# Mutating a nanobody against a fungal profilin

The target is profilin, a small actin-binding protein, from a Sordariomycetes fungus. The site combines helices near both ends of its chain with neighbouring strands and loops.

Target sequence: MSLVASGNVDKGAIISAAGDSAWATTSGFTISAPEMKNIADIVNGTQAAIDKAHAEGIHVAGERFVVARIDEGNIYGRQGRSGVVISKSKQAILVGHHNETQQPGNTTKTVEGLKDYLVGQGY

Starting nanobody: QVQLQESGGGLVQAGGSLRLSCAASGSISSFNIMGWYRQAPGKLRELVAAINSDGSTNYADSVKGRFTISRDNAKNTVYLQMNSLKAEDTAVYYCNALNFADLDLGAYWGQGTQVTVSS

Numbering runs sequentially along each chain, without an antibody scheme. Every structure and binding effect here is computed, and none is measured.

At the start, the nanobody's CDR loops gather around profilin's Trp23, with CDR3 extending to the target's N-terminus. Framework and loop residues together surround profilin's last residue, Tyr123. Each mutant is compared with its parent, the best design so far.

Mutant 1. S56R with N58R outperforms the parent in silico. In CDR2, Ser56 only grazes profilin's Gln91, whereas the longer, positive Arg56 forms a salt bridge with the target's Asp20. Arg58 keeps asparagine's hydrogen bond to profilin's Gly122 backbone and rests against Lys90, despite their like charges. The salt bridge is a plausible benefit, though neither mutation is tested alone. Both carry forward.

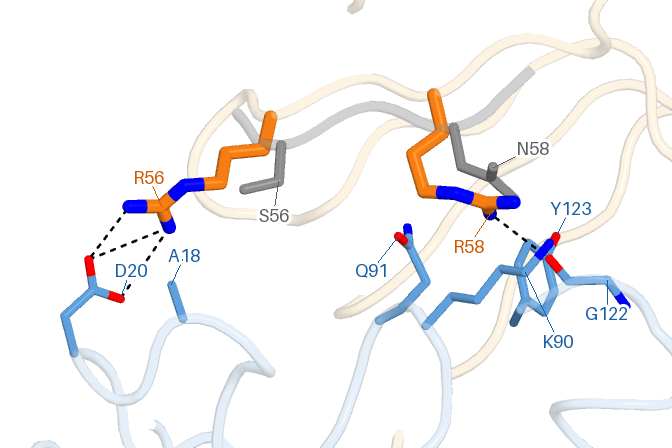
S56R and N58R near profilin's Asp20, Lys90 and Gly122, with old side chains gray, new ones orange and target residues blue. Dashes in these pictures mark polar contacts in a single prediction; the text follows the consensus of the predictions, so the two can differ.

Mutant 2. G35E with L103H underperforms badly in silico. In the parent, the backbone of CDR1's Gly35 hydrogen-bonds to profilin's Tyr123, while CDR3's Leu103 fills a largely nonpolar target patch including Leu3, Ala13, Ile14 and Ala24. The mutant has no reliable predicted pose. Crowding at 35 or added polarity at 103 could be responsible.

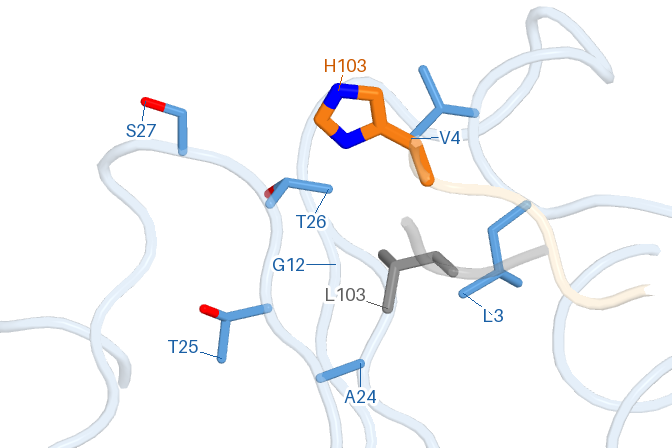
L103H beside profilin's Leu3, Gly12 and Ala24.

Mutant 3. N32V with R58L underperforms the parent by a wide margin in silico. CDR1's Asn32 lies against profilin's Trp23, but valine finds no lasting contact. Leu58 touches the target's Gln91, giving up Lys90 and the Gly122 hydrogen bond. Elsewhere, the binder's Phe31 meets Trp23, while its Gly35 and Tyr37 lose contacts with profilin's Tyr123, suggesting an unfavorable shift in pose.

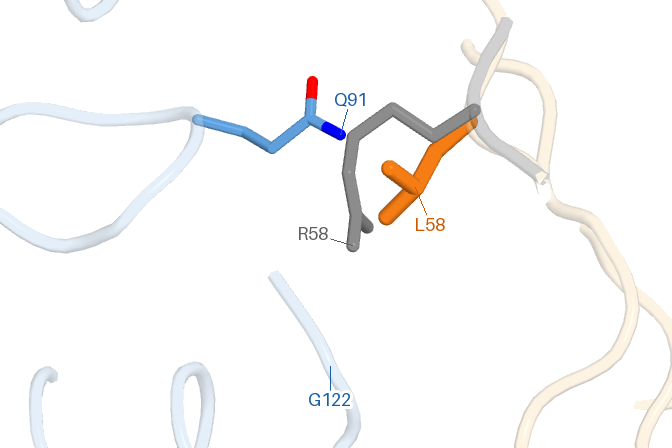
R58L near profilin's Gln91 and Gly122, with the parent overlaid on the new pose.

Mutant 4. L98I alone underperforms severely in silico. Leu98, in CDR3, sits against profilin's Tyr123, and with isoleucine no dependable complex emerges. The two side chains are equal in size, but isoleucine branches closer to the backbone, so shape probably matters here.

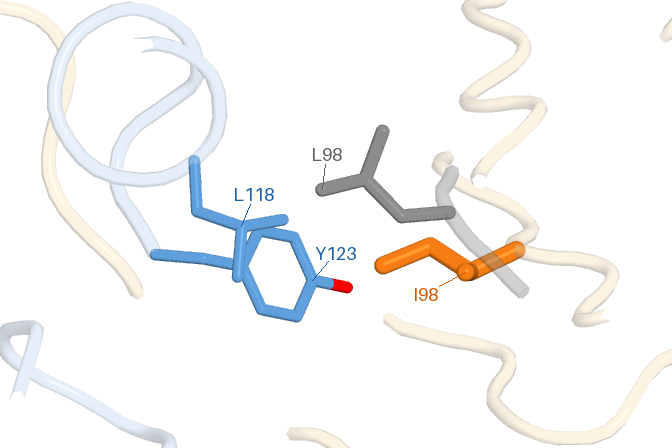
L98I beside profilin's Leu118 and Tyr123.

Mutant 5. Combining G35Y and L103W gives a design that greatly underperforms in silico. Large rings replace the glycine bonded to profilin's Tyr123 and the leucine in its nonpolar patch. Either could overfill its space, but the pose is too uncertain to tell.

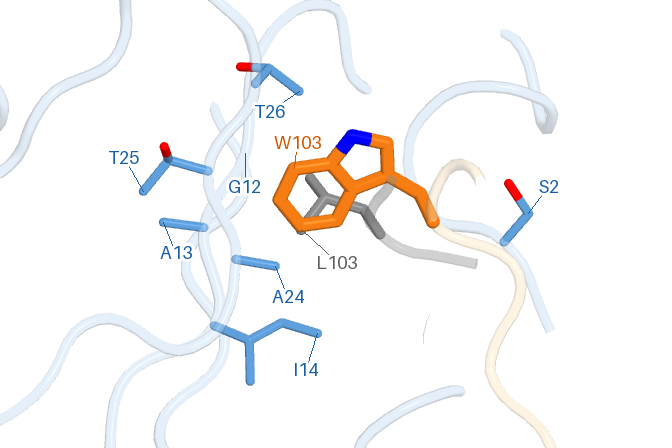
L103W near profilin's Gly12, Ile14 and Ala24.

Mutant 6. With S53I, the nanobody underperforms sharply in silico. Ser53, in CDR2, only brushes profilin's Trp23 in this parent, yet the mutant cannot be placed with confidence. So faint a contact does not explain the loss.

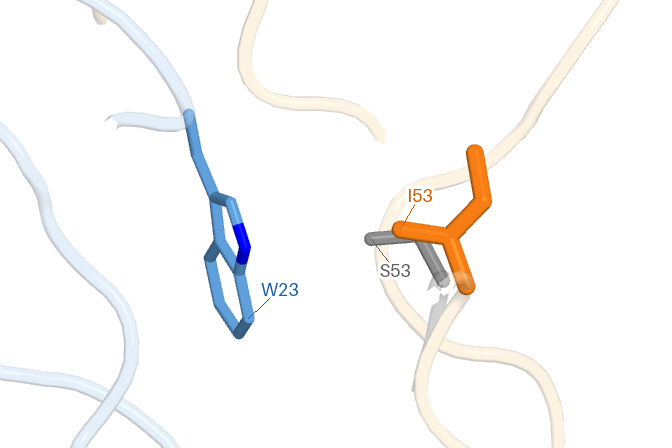
S53I beside profilin's Trp23, with the mutant overlaid on the parent's pose.

Mutant 7. N32G with R58Y heavily underperforms its parent in silico. The mutations replace side chains touching profilin's Trp23 and Lys90, respectively, and no trustworthy pose results. Glycine may loosen CDR1, or tyrosine may fit poorly, but their effects cannot be separated.

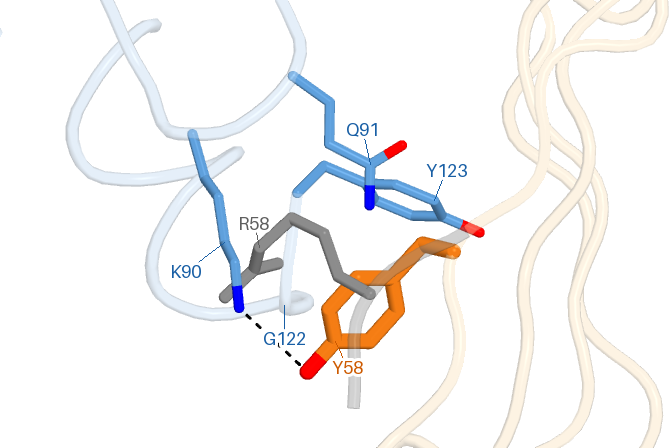
R58Y near profilin's Lys90, Gln91 and Gly122.

Mutant 8. D104T with A107N outperforms in silico. In CDR3, Asp104 simply rests against profilin's Ser2, and threonine adds a hydrogen bond to it. Ala107 hardly reaches the target's helical Tyr117, whereas asparagine hydrogen-bonds to it. These polar pairings may together outweigh the binder's lost contacts, from Gly35 to profilin's Tyr123 and from Tyr37 packing against Gln121. Both mutations join the parent.

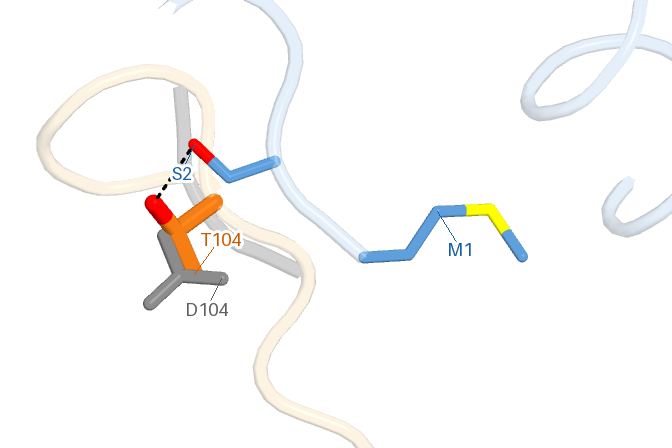
D104T beside profilin's Met1 and Ser2.

Mutant 9. F100I underperforms the new parent by a long way in silico. Phe100, in CDR3, spans profilin's Ile14, Trp23 and Leu118, a hydrophobic cluster where strands meet a helix. The mutant yields no convincing pose, perhaps because isoleucine lacks the ring's reach and flat face.

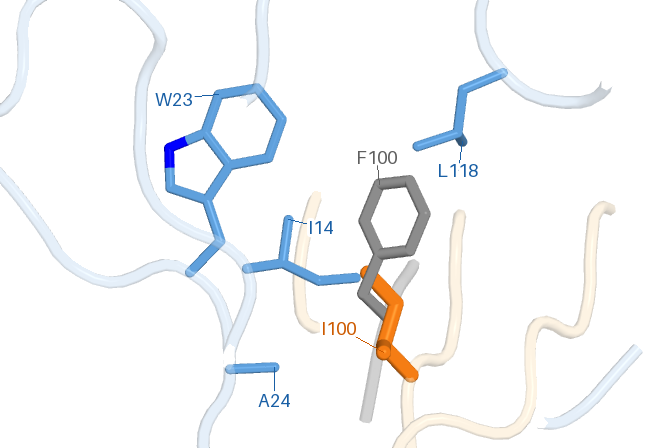
F100I among profilin's Ile14, Trp23 and Leu118.

Mutant 10. R58D, a charge reversal, outperforms the parent in silico. Arginine puts a positive charge beside profilin's Lys90, while aspartate forms a salt bridge with it, at the cost of the Gly122 hydrogen bond. The binder's Ser53 and Asp54 also gain hydrogen bonds to the target's Trp23 and Ser21, respectively. Turning repulsion into attraction is the likely benefit, and Asp58 is kept.

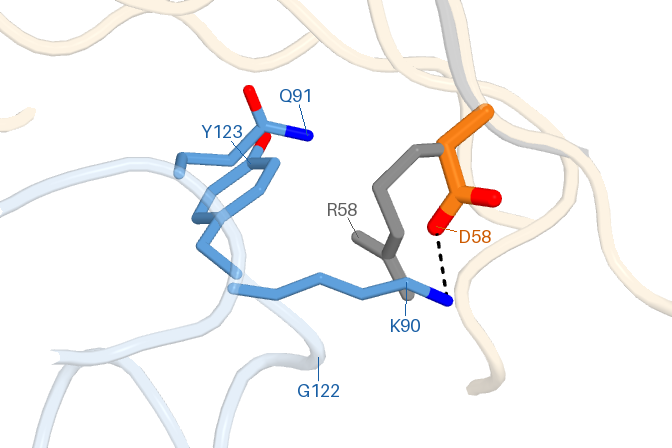
R58D beside profilin's Lys90 and Gly122.

Mutant 11. N52D performs about level with the parent in silico. Both versions of this CDR2 residue lie against profilin's Trp23, but aspartate loses the hydrogen bond to Gln91. A new bond from the binder's Asp54 to Trp23 may compensate. The parent keeps Asn52.

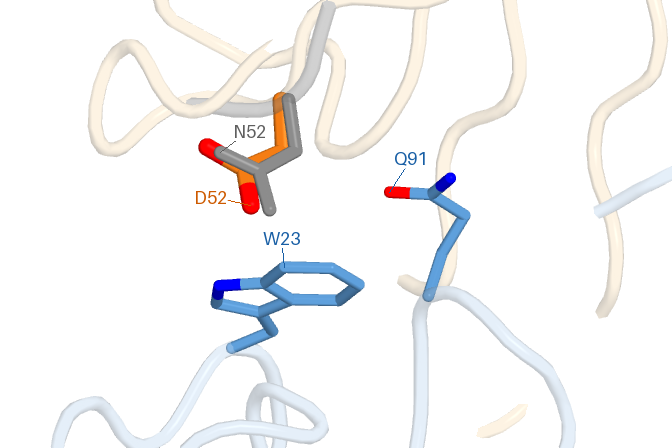
N52D near profilin's Trp23 and Gln91.

Mutant 12. L98F with L103S underperforms drastically in silico. The leucine against profilin's Tyr123 becomes bulkier, and the one in its nonpolar patch becomes small and polar. With no reliable pose, crowding at the first and lost packing at the second remain guesses.

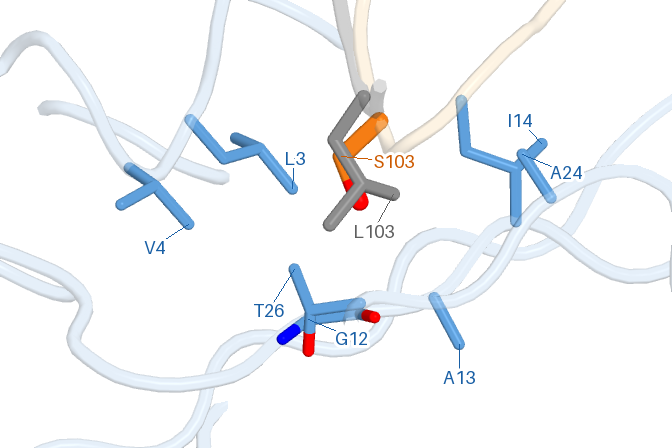
L103S near profilin's Leu3, Ile14 and Ala24.

Mutant 13. N99T roughly matches the parent in silico. Neither side chain makes lasting contact with profilin, which probably explains the tolerance, even between the binder's sensitive Leu98 and Phe100. The mutation is not retained.

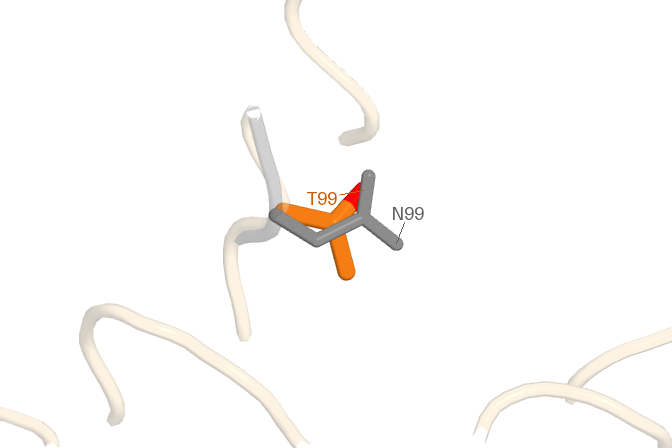
N99T, with no profilin residue close enough to draw.

Mutant 14. I33V with S53I comes out about even in silico. Val33, in CDR1, preserves isoleucine's contacts with profilin's Trp23, Gln91 and Tyr123. Ile53 trades serine's hydrogen bond to Trp23 for packing, and the binder's Asp54 bonds to that tryptophan instead. S53I was very costly in mutant 6, so context seems to matter: either the smaller Val33 or the intervening mutations may accommodate it. The parent is unchanged.

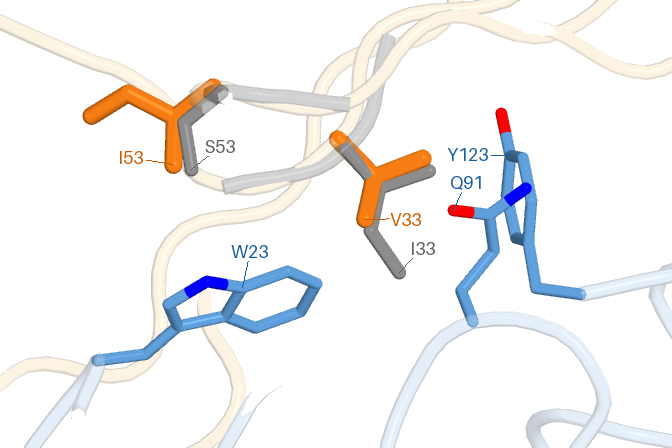
I33V and S53I near profilin's Trp23, Gln91 and Tyr123.

Mutant 15. D54V with L103Y strongly underperforms in silico. Valine removes a like charge near profilin's Asp20 but forfeits the hydrogen bond to Ser21. Tyr103 keeps the backbone bond to the target's Leu3 and adds hydrogen bonds to Ser2, Thr25 and Thr26, yet loses leucine's packing against Leu3, Gly12, Ala13 and Ile14. Those bonds may be a poor substitute for a snug fit, though D54V could share the blame.

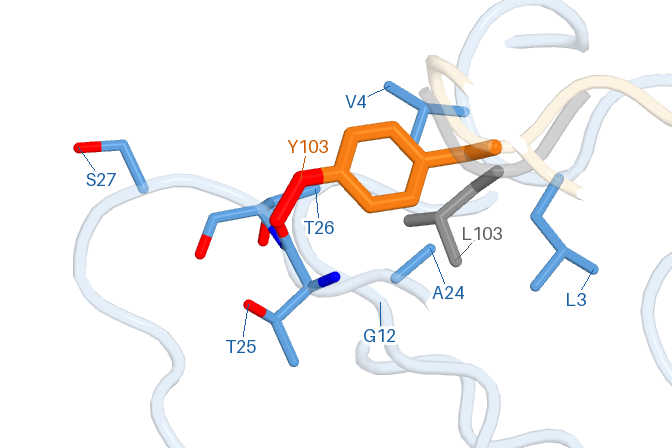
L103Y near profilin's Val4, Thr25 and Thr26.

Mutant 16. R56T with D58H underperforms the parent in silico. Thr56 no longer reaches profilin's Asp20, and His58 touches Lys90 without a salt bridge. The binder's Asp54 also loses its bond to the target's Ser21. New contacts made by the binder's Asn52 and Phe100 apparently fail to make up for the lost charge pairs.

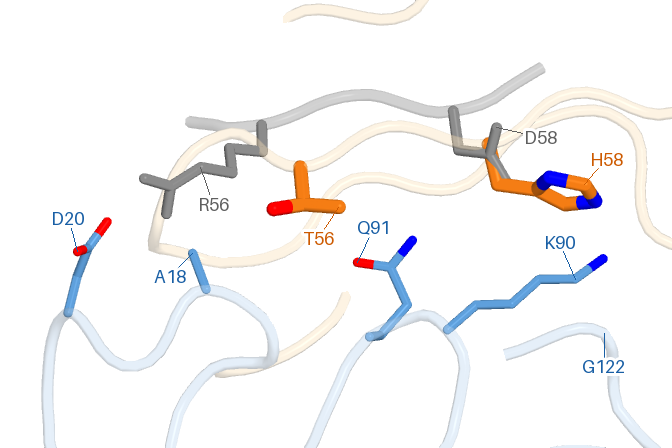
R56T and D58H near profilin's Asp20 and Lys90.

The best design is mutant 10, which carries S56R, N58D, D104T and A107N and far outperforms the starting nanobody in silico.

Final sequence: QVQLQESGGGLVQAGGSLRLSCAASGSISSFNIMGWYRQAPGKLRELVAAINSDGRTDYADSVKGRFTISRDNAKNTVYLQMNSLKAEDTAVYYCNALNFADLTLGNYWGQGTQVTVSS

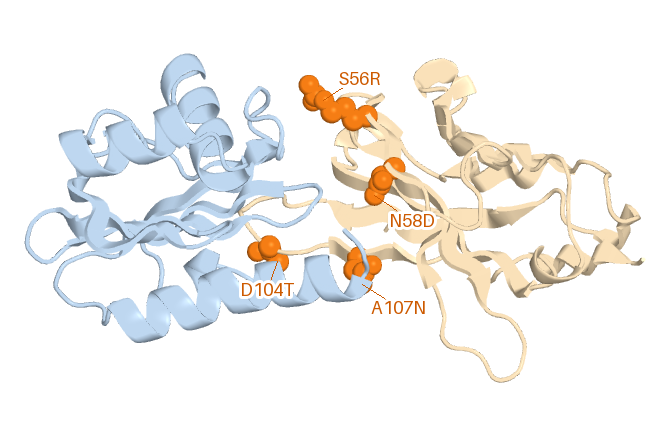
The final complex, with profilin pale blue, the nanobody pale orange and side chains that differ from the start as orange spheres.

The predictions favor a binder with a closely fitted hydrophobic CDR3: leucine at 98 against profilin's Tyr123, phenylalanine at 100 across Ile14, Trp23 and Leu118, and leucine at 103 in the patch around Ala13 and Ala24. The case for 103 is less direct, since it only changes alongside other positions. Around this core, they favor complementary charges, with the binder's Arg56 facing Asp20 and its Asp58 facing Lys90, and neutral hydrogen-bonding side chains at 104 and 107 for the target's Ser2 and Tyr117.

They weigh against isoleucine at 98 or 100, removing the salt bridges and, on the evidence of paired mutations, replacing the binder's Asn32, Gly35 or Leu103.